Substitutions at the interface of a nanobody and a bacterial protein domain

The nanobody in this study covered a surface of β-strands and their neighbouring loops on a bacterial target, the large polyvalent protein associated domain-containing protein. The strands displayed tyrosines, aliphatic side chains and negatively charged glutamates, and the chain ended nearby in a pair of phenylalanines. All structures and binding effects described here were computed, not measured.

Target sequence: MFFGKQGPDPSQPRPDWPWTLSEGGDVLQSFTWETIERGLTELYPDNDSFLILEQKDPKDDKRYWYIQSAIALQGPNKDDYIVGVGWSGETGPVLKERCYHKKDLDTVIDMFRQAFRRRPLDLAGYEDFF

Starting nanobody sequence: QVQLVESGGGLVQAGGSLRLSCAASGITFSPDVMGWYRQAPGKERELVAGIYTDGDSTYYADSVKGRFTISRDNAKNTVYLQMNSLKPEDTAVYYCAARISFRGPREYWGQGTQVTVSS

Folding the sequences together gives this model.
């Protein structure tokens, strides 16, 4: 065999990796889209309020992709939604982030919906946070 | 309680150098990433430089490449920004930022330190 050995775009969700959902540190193996949507709408400004929707390669747990959100507690974007997309890069972890005003919650939900459906995400406006 | 404390800002003539430091306290292991942002009056904040804990992966804004160097001392949980060939356009408040874990969406920020470059 030989065809298609370039490999998938690591910045995008993988179609065949299982999802886990972390809600404030609690990891769920079973959940629905409605669980994710409700978690996003219930985010509040607290250290324990965050969501991480993550995939790991079932054959190599060092390979991963995730999307996460919380409300910023400090800094120039205090009270905005932080949305981050991260993955295992060739030279180390990669994380790209964008902040959204609280009035733009529907956009945050749409990013997670697209990810959960394993569709390509548009990362325009997302910046490296190194 | 995680705290970031910046130091090293000040007034310097164009062409001069400054070295900023940012120490993270209240944590038990090195943050996954630390970096520097800046904000000039009337402008949006911009990411200036960033550095990972495990790699030599670094980021620099185009406006500072070749002039600024970020480094870190993981034993001290401290990040440094060496700023050479400073220009008046580099005048801004410089903020240290850190993320303890990539898989946690928590960011931590310093209070900022003023850098003023006179012509």
């Amino acid at each position: 065999m030989f065809f298609g050995k370039q490999g998938p775009d690591p910045s995008q969700p993988r179609p065949d990796w299982p999802w886990t959902l972390s809600e404030g540190g609690d990891v769920l193996q079973s959940f629905t889209w409605e669980t994710i949507e409700r978690g996003l709408t219930e985010l509040y400004p607290d250290n324990d309020s965050f969501l991480i929707l993550e995939q790991k390669d079932p054959k190599d747990d060092k390979r991963y992709w995730y999307i996460q959100s919380a409300i910023a507690l400090q800094g120039p974007n205090k009270d905005d939604y932080i949305v981050g997309v991260g993955w295992s890069g060739e030279t180390g972890p990669v994380l790209k982030e964008r902040c959204y005003h609280k009035k733009d919650l529907d956009t945050v939900i749409d990013m997670f919906r697209q990810a959960f459906r394993r569709r390509p995400l548009d990362l325009a406006g997302y910046e490296d946070f190194f | 309680q995680v705290q970031l404390v910046e130091s090293g800002g000040g007034l310097v003539q164009a062409g001069g150098s400054l070295r900023l430091s940012c120490a993270a306290s209240g944590i038990t292991f090195s943050p996954d990433v630390m970096g520097w942002y800046r904000q000039a009056p009337g402008k949006e904040r911009e990411l200036v430089a960033g550095i990972y804990t495990d790699g030599d992966s670094t980021y620099y804004a185009d406006s500072v490449k070749g002039r600024f160097t970020i480094s870190r001392d993981n034993a001290k949980n401290t990040v440094y920004l060496q700023m050479n060939s400073l220009k008046p356009e580099d005048t801004a408040v410089y903020y240290c930022a850190a993320r303890i874990s990539f898989r946690g969406p928590r960011e931590y920020w310093g209070q900022g330190t003023q850098v003023t470059v006179s012509s």

Residues are numbered sequentially along each chain, not by an antibody convention. In the starting model, the nanobody's CDR3 loop lay across the strands, where its R99 and R103 formed salt bridges with target E97 and E54, respectively. Residues from all three CDRs and the framework gathered around target F129 and F130, while framework R45 and W109 met the target loop containing P76. Each variant was built on the working design, meaning the best one so far, and compared with it.

Variant 1. F102T and P105S, both in CDR3, together gave a predicted loss. Nanobody F102 had rested against target P93 and L95, with a backbone hydrogen bond to Y66, and nanobody P105 had fitted against target F50, Q68, S69 and A70. The variant could not be placed reliably on the target, so its contacts were unknown. Small polar side chains may have sacrificed both hydrophobic surface and the stiffness of proline, but the two effects could not be separated. Neither substitution was kept.

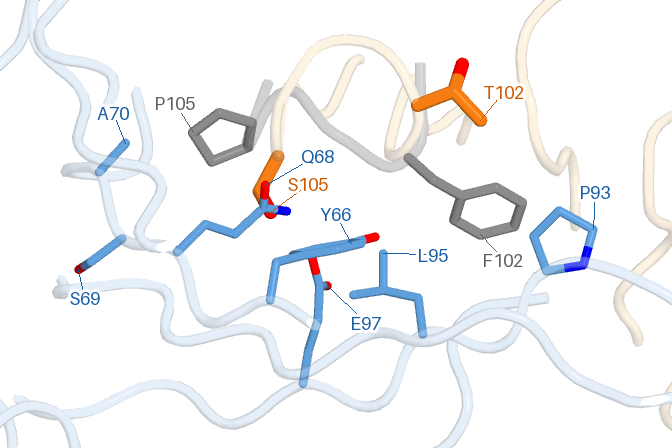
F102T and P105S, with the variant laid onto the earlier design's pose, showing old side chains in gray, new ones in orange and target residues including Y66, Q68, P93 and L95 in blue. In every panel, a dashed line is a polar contact in that particular model; only those that persist from model to model count as bonds in the text.

Variant 2. I51L, in CDR2, was predicted to be harmless, with no real gain either. The isoleucine had only grazed target F130, and the leucine made no consistent contact with the target, although nanobody A97 now reached F130. A position so marginal to the interface probably had little reason to favor one of these similar side chains. The working design retained I51.

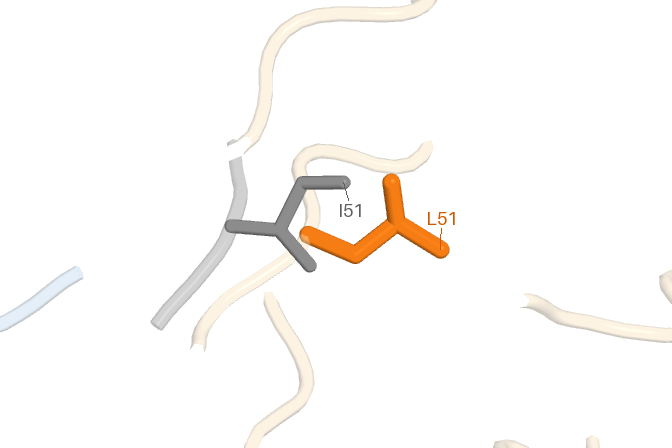
I51L in the nanobody, with no target residue near enough to be drawn.

Variant 3. The CDR2 pair S57T and Y59I was predicted to be helpful. Position 57 had no stable contact with the target as either serine or threonine, and the isoleucine at 59 leaned on target F130 as the tyrosine had. Farther away, nanobody R103 added packing against its salt-bridge partner, target E54. These small differences did not clearly explain the gain, and neither substitution could be credited alone. Both entered the working design.

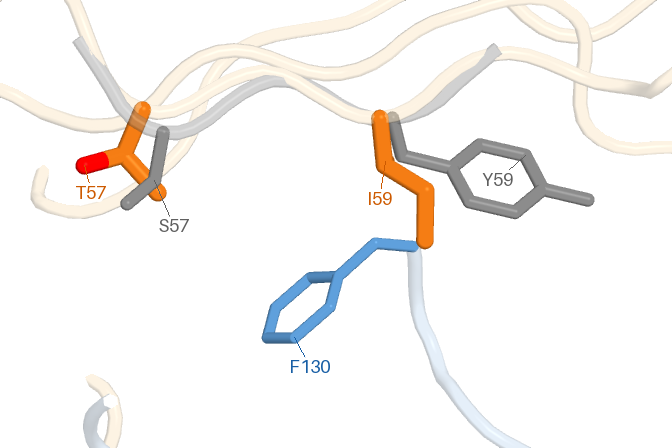
S57T and Y59I with target F130, the old binder laid onto the new pose.

Variant 4. With F102E and E107D in CDR3, the nanobody was far less likely to bind, by the model. Nanobody F102 had covered target P93 and L95 while its backbone hydrogen-bonded to Y66 and Q68. Nanobody E107 had touched target F129, close to the like charge of E97. No trustworthy arrangement of the new complex emerged. Trading an aromatic ring for a carboxylate on a surface that already carried glutamates was a plausible cost, though the shorter side chain at 107 may also have mattered. The pair was dropped.

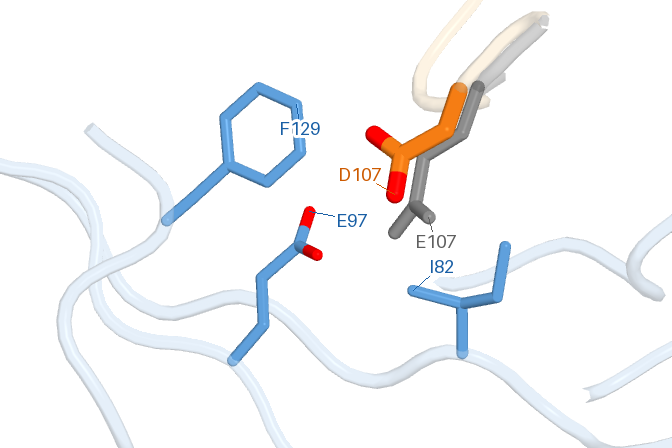
E107D with target I82, E97 and F129.

Variant 5. R103G, alone in CDR3, produced a large predicted loss. The arginine had formed a salt bridge with target E54 and lain against Y64 and Y66, and with glycine there the model found no dependable binding position. Arginine suits such a patch because its long chain and flat, positive tip can cover aromatic rings while reaching a carboxylate. Glycine offers neither interaction and may also have loosened the loop. R103 stayed.

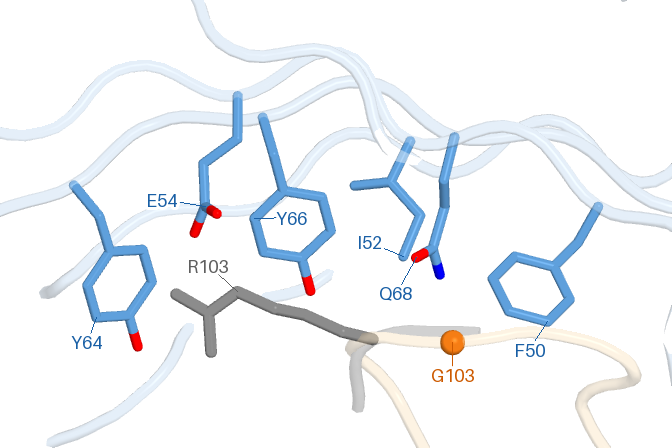
R103G with target residues including E54, Y64 and Y66.

Variant 6. Combining Y52I in CDR2 with R103L in CDR3 was predicted to be very harmful. Nanobody Y52 had contacted target F130, and nanobody R103 had occupied the patch of target E54, Y64 and Y66. The variant's placement was too uncertain to show new contacts. Leucine has bulk but, like glycine, cannot pair with a glutamate, so the result was consistent with this patch needing a positive charge. The loss of the ring at 52 could have contributed too, and both substitutions were discarded.

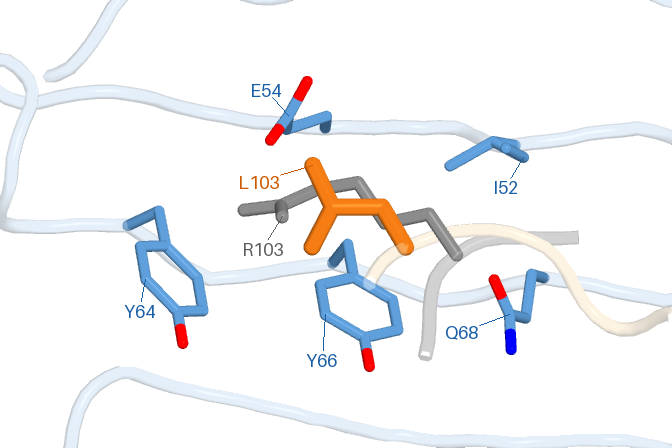
R103L with target I52, E54, Y64, Y66 and Q68.

Variant 7. F102R, alone in CDR3, produced a large predicted gain. Whereas the phenylalanine had faced target P93 and L95, the arginine lay against Y64 and Y66 and formed a salt bridge with E54, keeping the backbone hydrogen bond to Q68. It took over target E54 from nanobody R103, despite coming near the positive charge of target K56. Elsewhere in the loop, S101 gained a hydrogen bond to target E97, R106 gained one to target N47, and P105 reached target I82, while R99 left target L95. The benefit probably came from serving the glutamate and tyrosine patch from a position that let the rest of CDR3 settle better. F102R was carried forward.

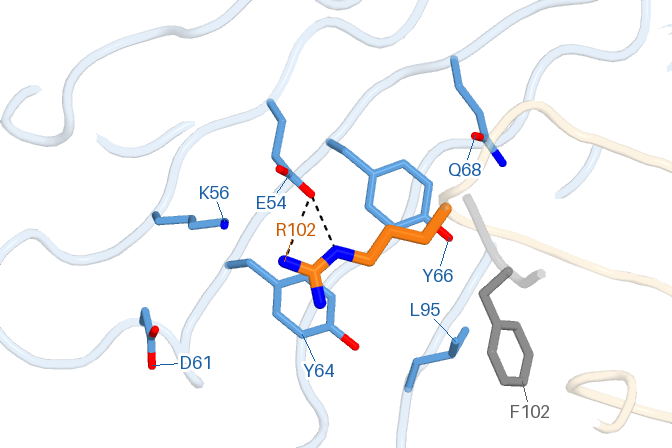
F102R with target residues including E54, K56, Y64, Y66 and L95.

Variant 8. The CDR3 substitution R99L made binding much less likely, by the model. The arginine had paired with target E97 and touched C99 and F129. The leucine found hydrophobic contact with target L95 and F129 but offered E97 no polar partner. Nanobody S101 also lost its hydrogen bond to that glutamate, nanobody E107 came close to its like charge, and the backbones of nanobody R102 and G104 lost their hydrogen bonds to target Q68. A polar link from position 99 to target E97 therefore seemed to help hold the whole loop in place. The leucine was not adopted.

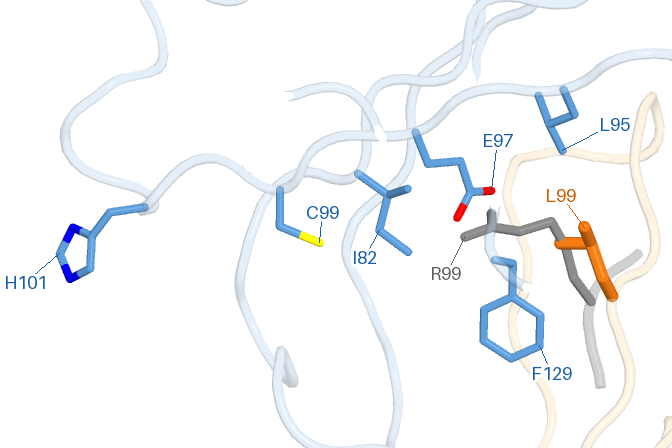
R99L with target residues including L95, E97, C99 and F129.

Variant 9. D32F in CDR1 came with R102Q in CDR3, and the result was a large predicted loss. Nanobody D32 had sat against target L95, and nanobody R102 had engaged target E54, Y64 and Y66. The model could not settle on a complex for this variant. Glutamine can form hydrogen bonds but lacks the charge for a salt bridge, which may explain some of the loss, although the bulky ring at 32 was an equally possible cause. The working design was unchanged.

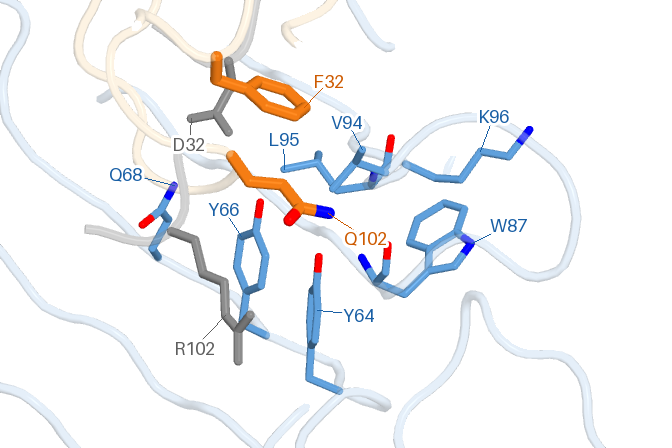
D32F and R102Q, with the variant laid onto the earlier design's pose, among target residues including Y64, Y66, V94 and L95.

Variant 10. On its own, D32Y in CDR1 was predicted to be strongly harmful. The aspartate's contact with target L95 gave way to a glancing touch between the tyrosine and target P93. Nanobody Y52 and P105 picked up contacts with target F130 and F50, respectively. However, nanobody S101 lost its hydrogen bond to target E97, nanobody E107 approached that same negative charge, and nanobody R102 lost its packing with target Y66 and its backbone bond to Q68. A large ring at 32 appeared to unseat the neighbouring CDR3, so D32 remained.

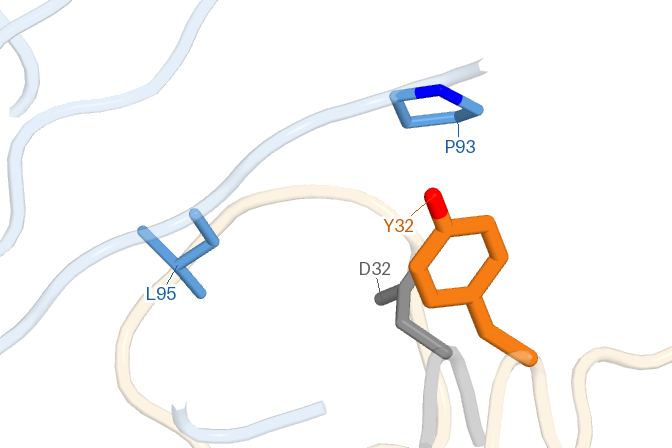
D32Y with target P93 and L95.

Variant 11. A98V and P105T, both in CDR3, led to a large predicted loss. Nanobody A98 had only brushed target F130, and the valine had no lasting target contact. Nanobody P105 had nestled against target Q68, S69, A70 and I82. The threonine instead hydrogen-bonded to target Q68 and E97 and touched I82 and F129, while nanobody R106 gained a hydrogen bond to the backbone of target D46. The contacts did not account for the outcome, a reminder that extra hydrogen bonds need not improve a design. Lost proline rigidity or crowding by the valine might have been responsible. Neither was retained.

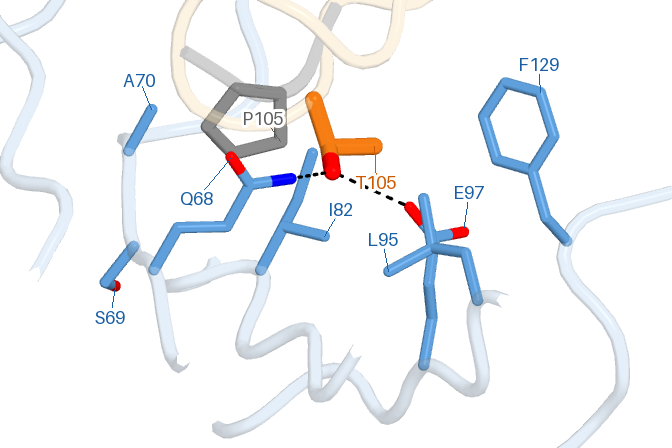
P105T with target residues including Q68, A70, I82 and E97.

Variant 12. E107L, near the end of CDR3, was predicted to be very harmful. In the working design, this glutamate rested against target I82 and H101 and hydrogen-bonded to the histidine. With leucine, no reliable complex was obtained. Leucine might have suited the aliphatic surface of target I82, but it could not replace the hydrogen bond, which suggested that the polar tip mattered. E107 stayed: it had looked like a liability beside target E97 in the starting model, but had since found a suitable partner.

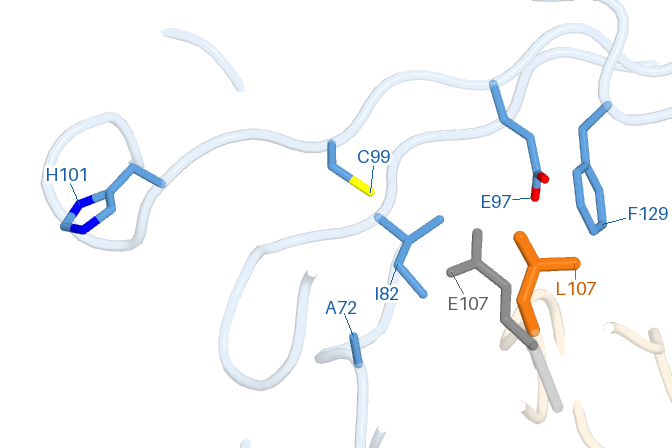
E107L with target residues including I82, E97 and H101.

Variant 13. I59P in CDR2 and Y108L in CDR3 left the nanobody far less likely to bind, by the model. Position 59 had no persistent target contact in either the working design or the variant. Nanobody Y108 had lain against target Q74, which the leucine scarcely reached. Nanobody S101 lost its hydrogen bond to target E97, G104 lost its backbone bond to target Q68, and P105 exchanged target I82 for F50. Either a proline distorting the nanobody's backbone or weaker support at 108 could have shifted CDR3. Both substitutions were set aside.

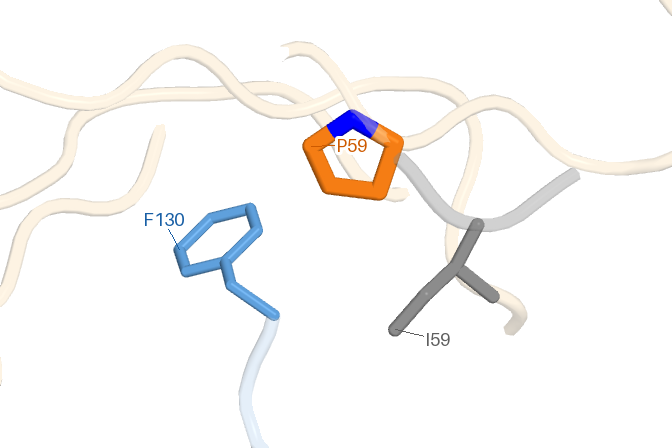
I59P with target F130.

Variant 14. I59Y, restoring the original CDR2 residue, and R99Y in CDR3 together gave a predicted gain. Nanobody Y59 just reached target D128, where the isoleucine had made no regular contact. At 99, tyrosine replaced the salt bridge to target E97 with a hydrogen bond, kept the contact with C99, and covered L95 and F130 in place of F129. Nanobody S101 added hydrogen bonds to target Y66 and Q68, Y52 met target L95, and R102 was no longer close to target K56. Unlike leucine, tyrosine supplied both hydrophobic surface and a polar partner for the glutamate. That was a plausible source of the gain, although R99Y was never tried alone. Both substitutions joined the working design.

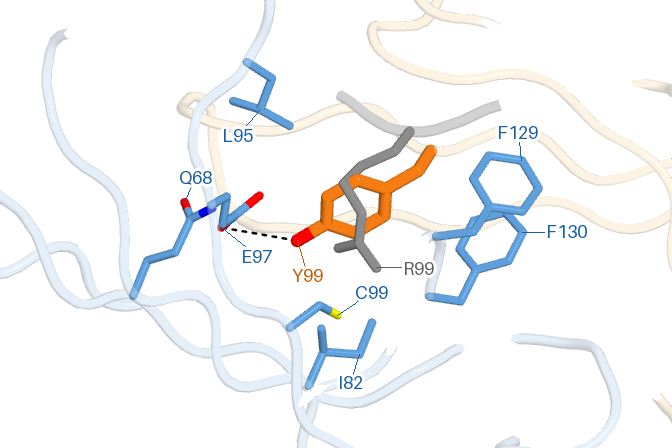
R99Y with target residues including L95, E97, C99 and F130.

Variant 15. The CDR3 pair R102L and E107D was predicted to be highly harmful. Nanobody R102 had made a salt bridge with target E54, a hydrogen bond to Y64 and a backbone bond to Q68, besides covering Y64 and Y66. The leucine held no steady contact at all. Nanobody E107 had hydrogen-bonded to target H101 and touched I82 and F130, whereas the shorter aspartate only skimmed Q74 and I82. Nanobody S101 also lost its bonds to target Y66 and Q68, and Y52 left target L95. Lost charge at 102 and lost reach at 107 may both have contributed, and the pair was rejected.

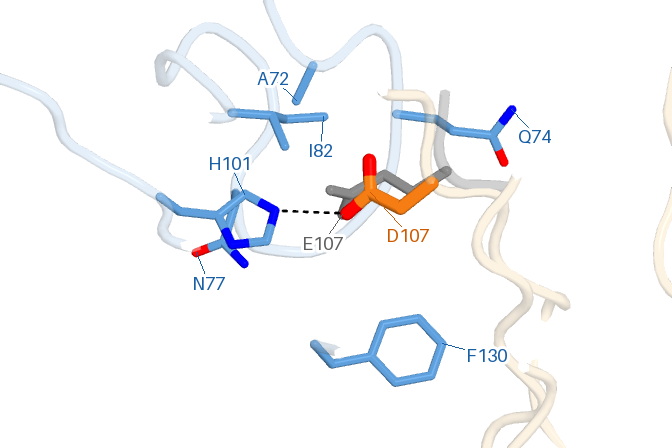
E107D with target residues including Q74, I82, H101 and F130.

The best design overall was variant 14, which was far more likely to bind than the starting nanobody, by the model. Because position 59 had returned to tyrosine, it differed from the start by S57T, R99Y and F102R. Its interface was predicted with confidence.

Final nanobody sequence: QVQLVESGGGLVQAGGSLRLSCAASGITFSPDVMGWYRQAPGKERELVAGIYTDGDTTYYADSVKGRFTISRDNAKNTVYLQMNSLKPEDTAVYYCAAYISRRGPREYWGQGTQVTVSS

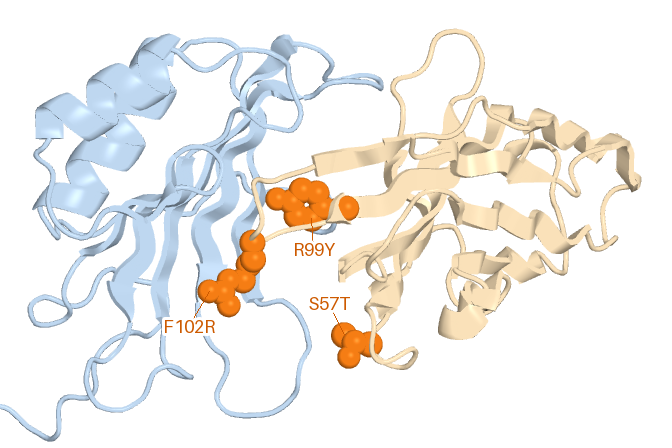
The whole final complex, with the target in pale blue, the nanobody in pale orange and the side chains of S57T, R99Y and F102R as orange spheres.

Against this target, the predictions favored a CDR3 that gave each of two strand glutamates a partner while covering the surface around it. Arginine at nanobody position 102 did this for target E54, Y64 and Y66, and was the only substitution to give a predicted gain by itself. At nanobody position 99, the favored side chains could both pack and bond to target E97, as arginine and the best design's tyrosine did. Nanobody S101 linked the two patches through hydrogen bonds to target Y66, Q68 and E97.

Around this core, the predictions favored keeping the small aspartate at 32 beside target L95 and the glutamate at 107 within reach of target H101. The evidence for proline at 105 and tyrosine at 108 came only from paired substitutions. Nanobody V33, Y37, L47, A97 and W109 enclosed the target's terminal phenylalanines, and R45 and W109 met target P76, but none of these was varied.

The predictions argued against a bulky ring at nanobody position 32, a purely hydrophobic side chain at 99 or 107, and any substitution that left target E54 without a positive partner. New contacts did not compensate when CDR3 lost its hydrogen bonds to target Q68 and E97, so the favored designs were those that kept the whole loop seated on the strands.